# Swaps in a minibinder for a Rickettsiales pyrophosphokinase

The target is 2-amino-4-hydroxy-6-hydroxymethyldihydropteridine pyrophosphokinase from Rickettsiales.

Target sequence: MKYIIGIGTNLGNKIENINQALNYIKDKVDIIRISSIYKSKALLKPNSPKNWDTPYFNLAILIIYNNTPLTLLKLLQSIESNMGKSRGHLTWSPRIIDLDILIAENFTYQDSKLHIPHPEFLNRDFALIPATEIAPDITYKKTSQTLISISNKFKNSKLELVKSR

Starting binder: MEVTISGLDKEELKELKKYQKYLRKKKGVKLILEPKSSPDTKSDKEFIAYFFEKELGIPFRFPKLLR

Here is the predicted structure of the unmutated complex.
């Protein structure tokens, strides 16, 4: 099963955090493609601490994973925990690493714990743009629209390229 | 639970349709099945079988080509 995983970081050495996350992931799954790295503004709640206003580095990866979707979710959560993401971390706080299941090829899954595709996938340029770079022809749900077709709504995105892949 | 499996050929659709009513009534799973949109699209048969067994509790295999 092919999945697109979103990777984000906005604490510490962001490139080193990405490389460490990729090393954890490649031990367990086959990484097929890695997008360029983009810089985006942090999502903050009103009245968040000012020192939380640090930019994110975001990328997407295309993986093959043959176990269940819930097992993939647990694997990604374990990698986040190993990299210092504590349980009960405040929403939208700065993070060493975030690993999100964005979309699966020819498969959708919805229960109380997991939504594939991610509910915000199409609404976040820092997710859709990197995902489209590595898998432009994946179709989104029943619409049969490809990611490249859908990404046109972000043609004026202010995402900054940090590192080409 | 709601699950959509896409990219299915005619035989794959036929085999999976046998479980839709059972899954909905006995497991509370809405299984949505969609044919492939292009001739080059292929389903992930091994994933589907594994998902049925481990997630849905159904020891399922597609009829395979022997030899």

All structures and binding outcomes here are computed predictions, and none has been measured.

## 1. Binder positions 6, 34 and 51

The first design puts glutamate in place of Ser6, threonine in place of Glu34 and asparagine in place of Phe51. By the model, it is far less likely to bind than the starting binder, which remains the reference.

No reliable placement emerges. In the reference, Ser6 pairs its backbone with target Asn106, Glu34 only grazes target Lys142, and Phe51, in the second helix, rests against target Pro69, Phe107 and Tyr109. Losing that ring from a hydrophobic patch is a plausible cause, though the swaps are not separated.

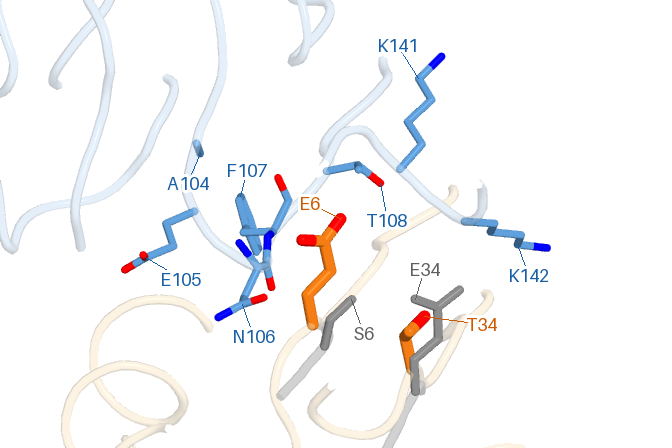
Glutamate at 6 and threonine at 34, overlaid on the earlier pose near target Asn106, Phe107 and Lys142, with old side chains gray, new ones orange and target residues blue. These views use one predicted model apiece and draw its polar contacts as dashes; the text counts only contacts that most of the models share.

## 2. Binder position 41

Glutamate in place of Thr41 is predicted to leave binding about the same, and is not kept.

This loop threonine just brushes target Asn106. The longer, acidic glutamate lies against Asn106 and forms a salt bridge with target Lys141, while binder Lys42 gains a backbone hydrogen bond to Asn106. The cost of taking these polar groups out of water may cancel the gain.

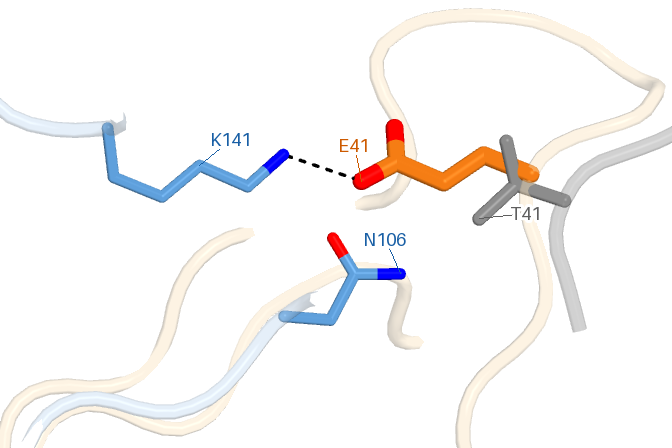
Glutamate at 41 with target Asn106 and Lys141.

## 3. Binder position 51

With histidine in place of Phe51, the design is much less likely to bind, by the model, and is dropped.

The binder cannot be placed with confidence. Histidine is aromatic but smaller and more polar, so the patch formed by target Pro69, Phe107 and Tyr109 appears to need more than just a ring.

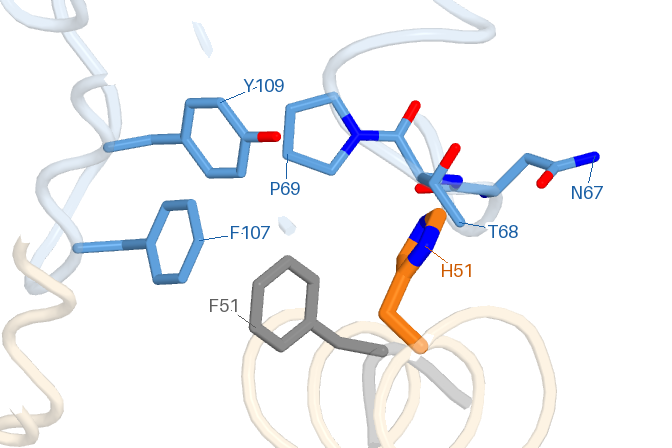
Histidine at 51, overlaid on the earlier pose beside target Pro69, Phe107 and Tyr109.

## 4. Binder position 47

Isoleucine in place of Phe47 is predicted to diminish binding sharply. The reference stands.

Phe47, a helical turn before Phe51, contacts target Met1, Pro69 and Phe107, whereas the variant has no dependable pose. Isoleucine is also hydrophobic, which suggests that the reach and flat shape of phenylalanine matter here.

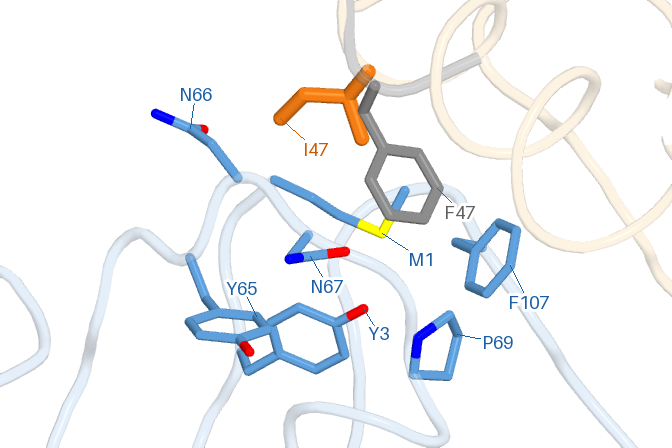
Isoleucine at 47 with target Met1, Pro69 and Phe107.

## 5. Binder positions 41, 50 and 58

This design has glutamate in place of Thr41, histidine in place of Tyr50 and valine in place of Ile58. It is more likely to bind, by the model, and becomes the reference.

Glu41 bridges to target Lys141 and both touches and hydrogen-bonds to Asn106. His50 preserves the tyrosine's hydrogen bond and contact with target Asn67 but gives up Thr68. Position 58 has no lasting target contact either way. Elsewhere, binder Met1 now meets target Asp111, and binder Glu55 meets Tyr109. Glu41 alone made little difference, so the gain may come from the other swaps or from the combination.

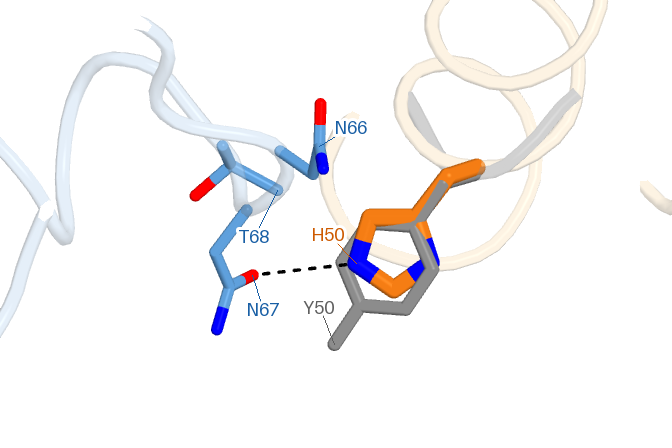
Histidine at 50 with target Asn66, Asn67 and Thr68.

## 6. Binder positions 3, 6 and 50

Isoleucine in place of Val3, leucine in place of Ser6 and lysine in place of His50 are together predicted to diminish binding greatly. None is kept.

In the first strand, Ile3 adds target Tyr109 to its Phe107 contact, and Leu6 adds Phe107 while still pairing with Asn106. Lys50 still touches target Asn67, but its hydrogen bond moves to the Asn66 backbone. Binder Glu41 loses both Asn106 and Lys141. The extra hydrophobic contact evidently does not compensate, and no single swap can be blamed.

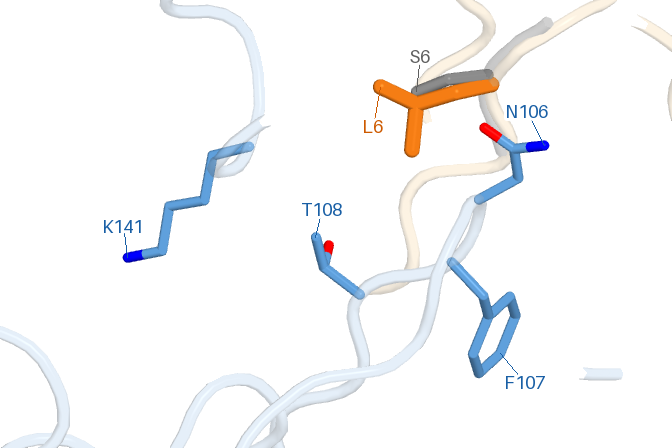
Leucine at 6 with target Asn106, Phe107, Thr108 and Lys141.

## 7. Binder position 26

By the model, glutamate in place of Lys26 makes binding neither more nor less likely, so lysine stays.

Neither side chain engages the target from this spot in the first helix, which probably explains why reversing the charge is tolerated.

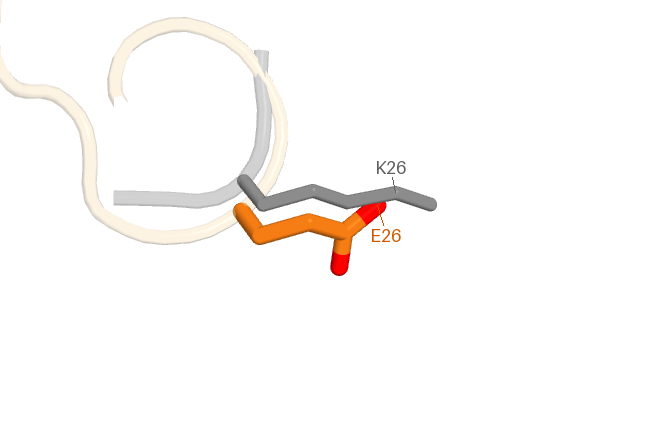
Glutamate at 26, with no target residue close enough to draw.

## 8. Binder position 45

Leucine in place of Lys45 is predicted to boost binding, and this design is the new reference.

Neither residue holds a contact with the target, but neighboring binder Asp44 now settles against target Met1. Leucine favors helices and might steady the start of the second helix, an indirect effect that the contacts cannot establish.

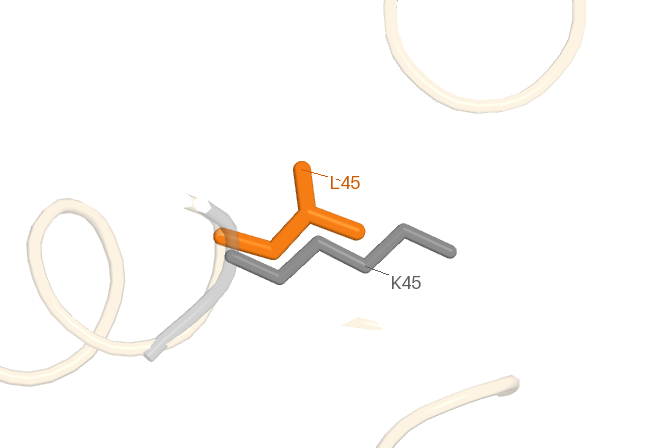
Leucine at 45, with no target residue near enough to show.

## 9. Binder position 55

A design with leucine in place of Glu55 is less likely to bind, by the model, and is set aside.

From the second helix, Glu55 hydrogen-bonds to target Thr68 and Tyr109 and lies against both of them and Leu70, although it sits near the like charge of Asp111. Leucine cannot make those bonds and loses steady contact altogether. New contacts from binder Val3, Phe47 and Lys54 do not make up the difference, suggesting that this site prefers a polar tip.

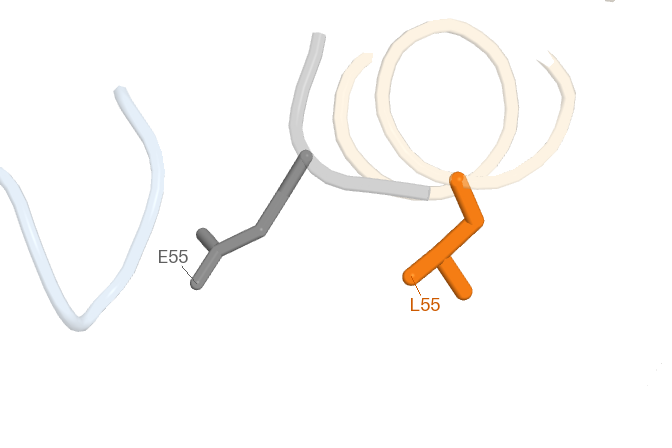
Leucine at 55, with the old binder overlaid on the new pose and no target residue within drawing range.

## 10. Binder positions 6, 47 and 51

Here the swaps are aspartate in place of Ser6, glutamine in place of Phe47 and leucine in place of Phe51. They are predicted to diminish binding severely, and the reference is unchanged.

No trustworthy pose is found. Both rings that covered target Pro69 and Phe107 are gone, a likely cause given designs 3 and 4, though the new charge beside target Asn106 may contribute.

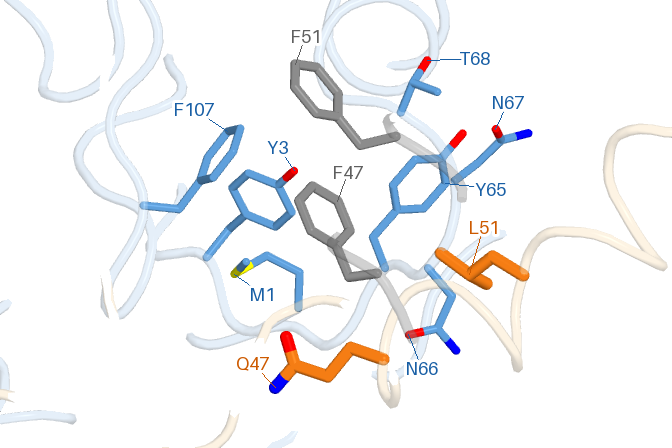
Glutamine at 47 and leucine at 51, overlaid on the earlier pose near target Met1, Thr68 and Phe107.

## 11. Binder position 43

Threonine in place of Ser43 has no appreciable effect on predicted binding and is not carried forward.

Neither of these similar loop residues keeps contact with the target. Binder Ile48 comes to touch target Phe107, without evident benefit.

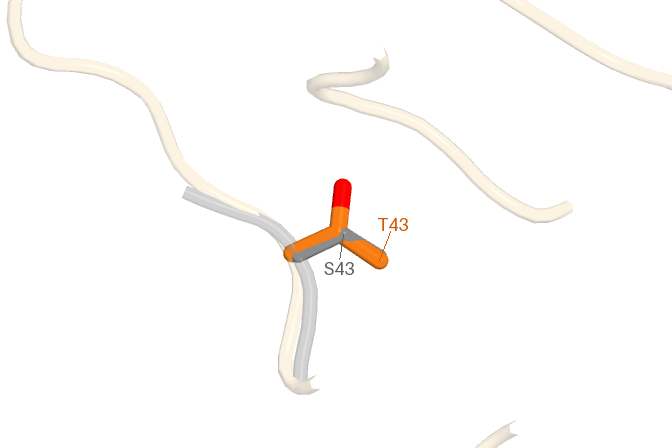
Threonine at 43, with no target residue close enough to draw.

## 12. Binder positions 1, 3 and 55

With glutamine in place of Met1, leucine in place of Val3 and aspartate in place of Glu55, the model makes binding far less likely. The reference holds.

Gln1 retains target Asp111 but loses Tyr109. The shorter Asp55 keeps its hold on target Thr68 but no longer reaches Leu70 or Tyr109. Leu3 picks up Tyr109, while binder Ile5 comes away from Phe107. Poorer coverage of these target rings may explain the loss, which cannot be assigned to one swap.

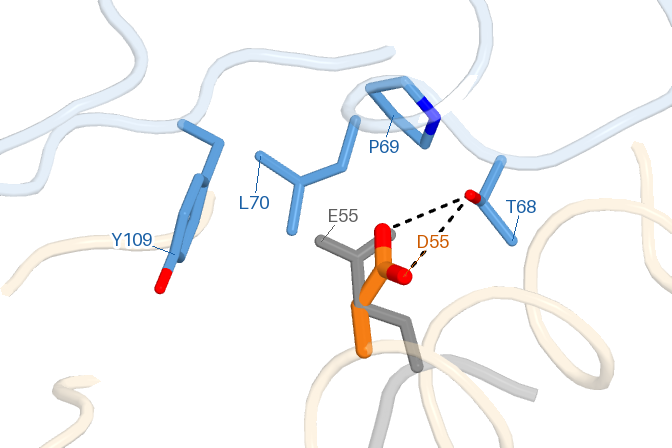
Aspartate at 55 with target Thr68, Pro69, Leu70 and Tyr109.

## 13. Binder position 15

Aspartate in place of Glu15 makes the design more likely to bind, by the model, and it takes over as the reference.

The swap shortens an acidic side chain in the first helix, where neither version has a steady target contact. The contacts do not explain the gain.

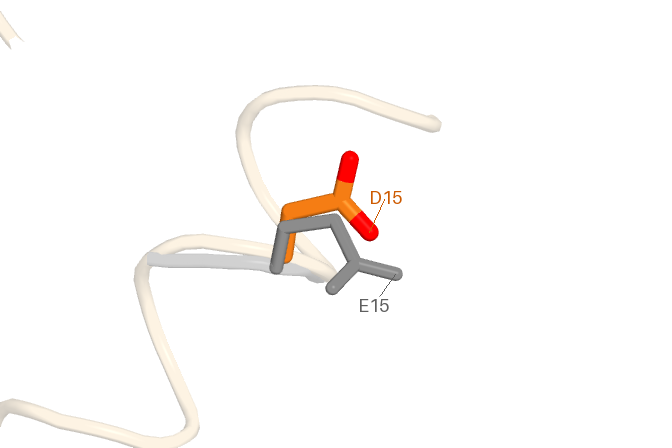
Aspartate at 15, with no target residue near enough to show.

## 14. Binder position 1

Phenylalanine in place of Met1 is predicted to diminish binding by a wide margin, so methionine stays.

At the tip of the first strand, binder Met1 lies against target Tyr109 and Asp111. With phenylalanine, the binder's placement becomes uncertain. A rigid ring may be unable to fit where the slim, flexible methionine does.

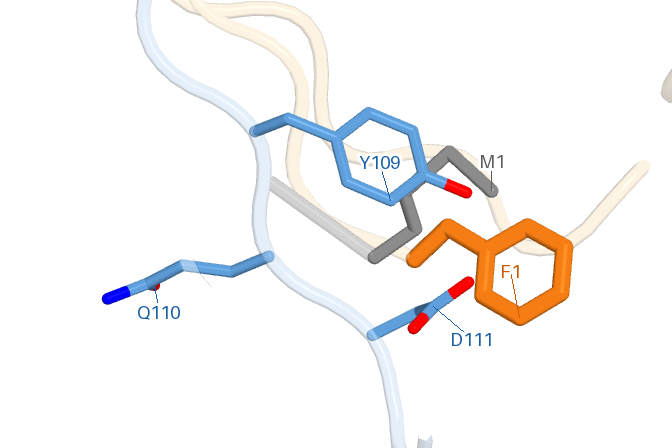
Phenylalanine at 1 with target Tyr109, Gln110 and Asp111.

## 15. Binder position 41

Lysine in place of Glu41 leaves the design less likely to bind, by the model, and is not adopted.

In the current reference, Glu41 touches target Asn106, but its earlier salt bridge is absent. Lysine leaves Asn106 and hydrogen-bonds to the backbone of target Asp137. A positive charge near target Lys141 may be unwelcome, which would fit both neutral threonine and acidic glutamate being tolerated.

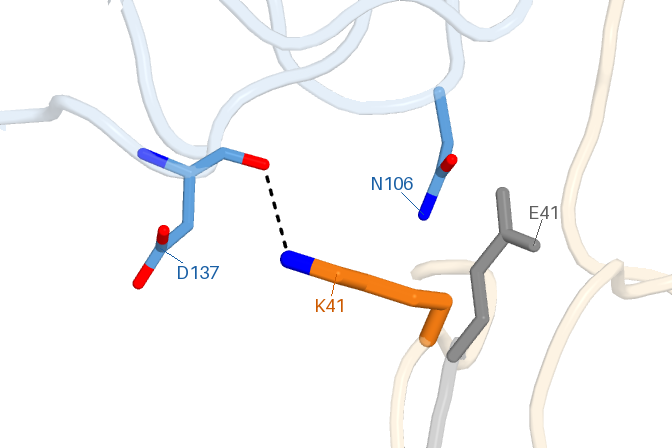
Lysine at 41 with target Asn106 and Asp137.

## 16. Binder positions 42, 44 and 47

This design carries glutamate in place of Lys42, asparagine in place of Asp44 and threonine in place of Phe47. The set is predicted to diminish binding strongly and is discarded.

Glu42 keeps the backbone hydrogen bond to target Asn106. Asn44 still touches target Met1, but its hydrogen bond shifts from that residue's backbone to that of Glu105. Small Thr47 contacts target Met1 and Asn66 but misses Pro69 and Phe107, and binder Ile5 and Phe51 also lose Phe107. The hydrophobic cluster seems to come apart, consistent with design 4, although all three swaps may share the cost.

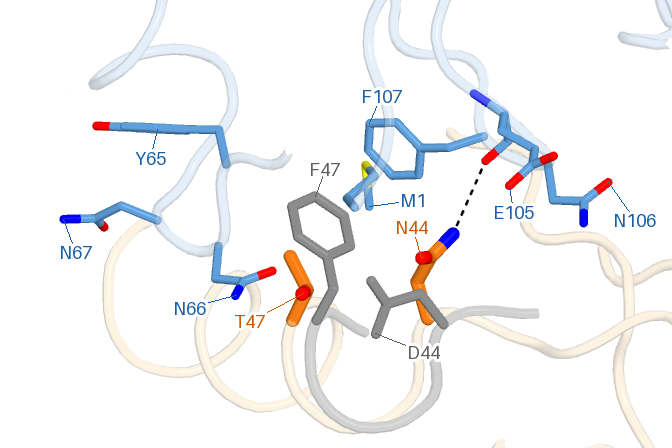
Threonine at 47 and asparagine at 44 with target Met1, Asn66, Glu105 and Phe107.

## 17. Binder positions 3, 6 and 44

Asparagine in place of Val3, tyrosine in place of Ser6 and tryptophan in place of Asp44 make binding much less likely, by the model. The reference is retained.

The complex has no convincing pose. Asn3 puts a polar group where valine met target Phe107, Tyr6 adds bulk beside Asn106, and Trp44 removes the carboxylate that could bond to the target's Met1 backbone. Any of these could be responsible.

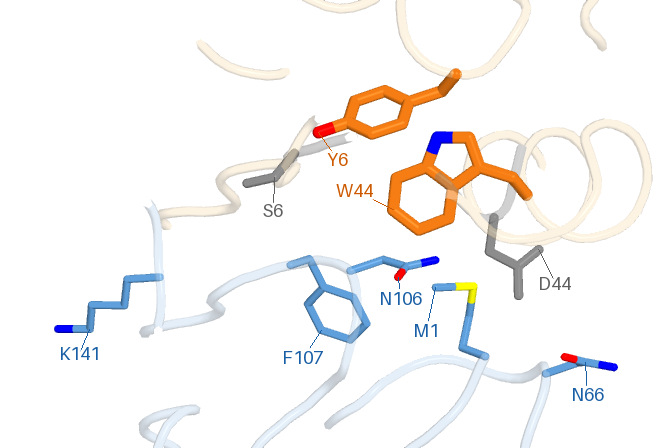
Tryptophan at 44 and tyrosine at 6 with target Met1, Asn106 and Phe107.

## 18. Binder position 55

Arginine in place of Glu55 is predicted to leave binding essentially unchanged, so glutamate remains.

Arginine keeps the Leu70 contact and the Tyr109 hydrogen bond on the target, and turns the charge conflict with Asp111 into a salt bridge. It gives up Thr68, however, and these changes may offset each other.

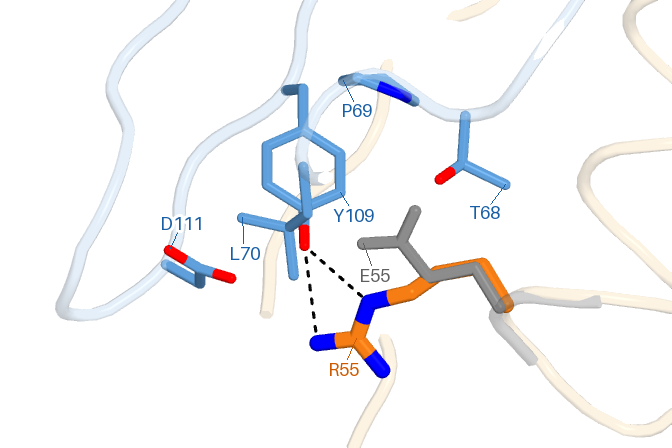
Arginine at 55 with target Thr68, Leu70, Tyr109 and Asp111.

## What the predictions favor

The best design overall is design 13, carrying Asp15, Glu41, Leu45, His50 and Val58. Its modelled interface is confident, and it is far more likely to bind than the starting binder, by the model.

Final binder: MEVTISGLDKEELKDLKKYQKYLRKKKGVKLILEPKSSPDEKSDLEFIAHFFEKELGVPFRFPKLLR

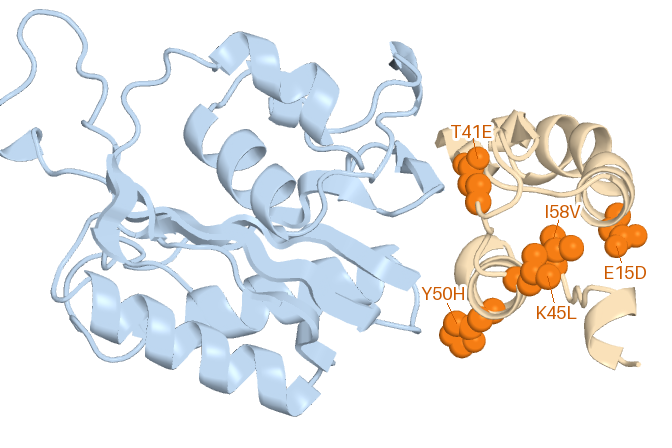
The whole final complex, with the target pale blue, the binder pale orange and side chains that differ from the start as orange spheres.

The predictions favor a binder strand paired with the target's edge, with backbone hydrogen bonds from Glu2, Thr4 and Ser6 to target Gln110, Thr108 and Asn106. Along that strand, flexible Met1 meets target Tyr109, while Val3 and Ile5 cover Phe107. The second helix completes this hydrophobic cluster with Phe47 and Phe51 over target Pro69 and Phe107.

Around the cluster, polar side chains are favored: Asp44 at the target's Met1 backbone, a hydrogen-bonding ring such as His50 at Asn67, and a long glutamate or arginine at 55 that reaches Leu70 and Tyr109. Leu45 and Asp15 boost predicted binding without steady target contacts of their own.

The predictions argue against replacing either central phenylalanine, and against phenylalanine at 1, lysine at 41 or leucine at 55. Larger residues at 3 and 6 also warrant caution, although they appear only alongside other swaps.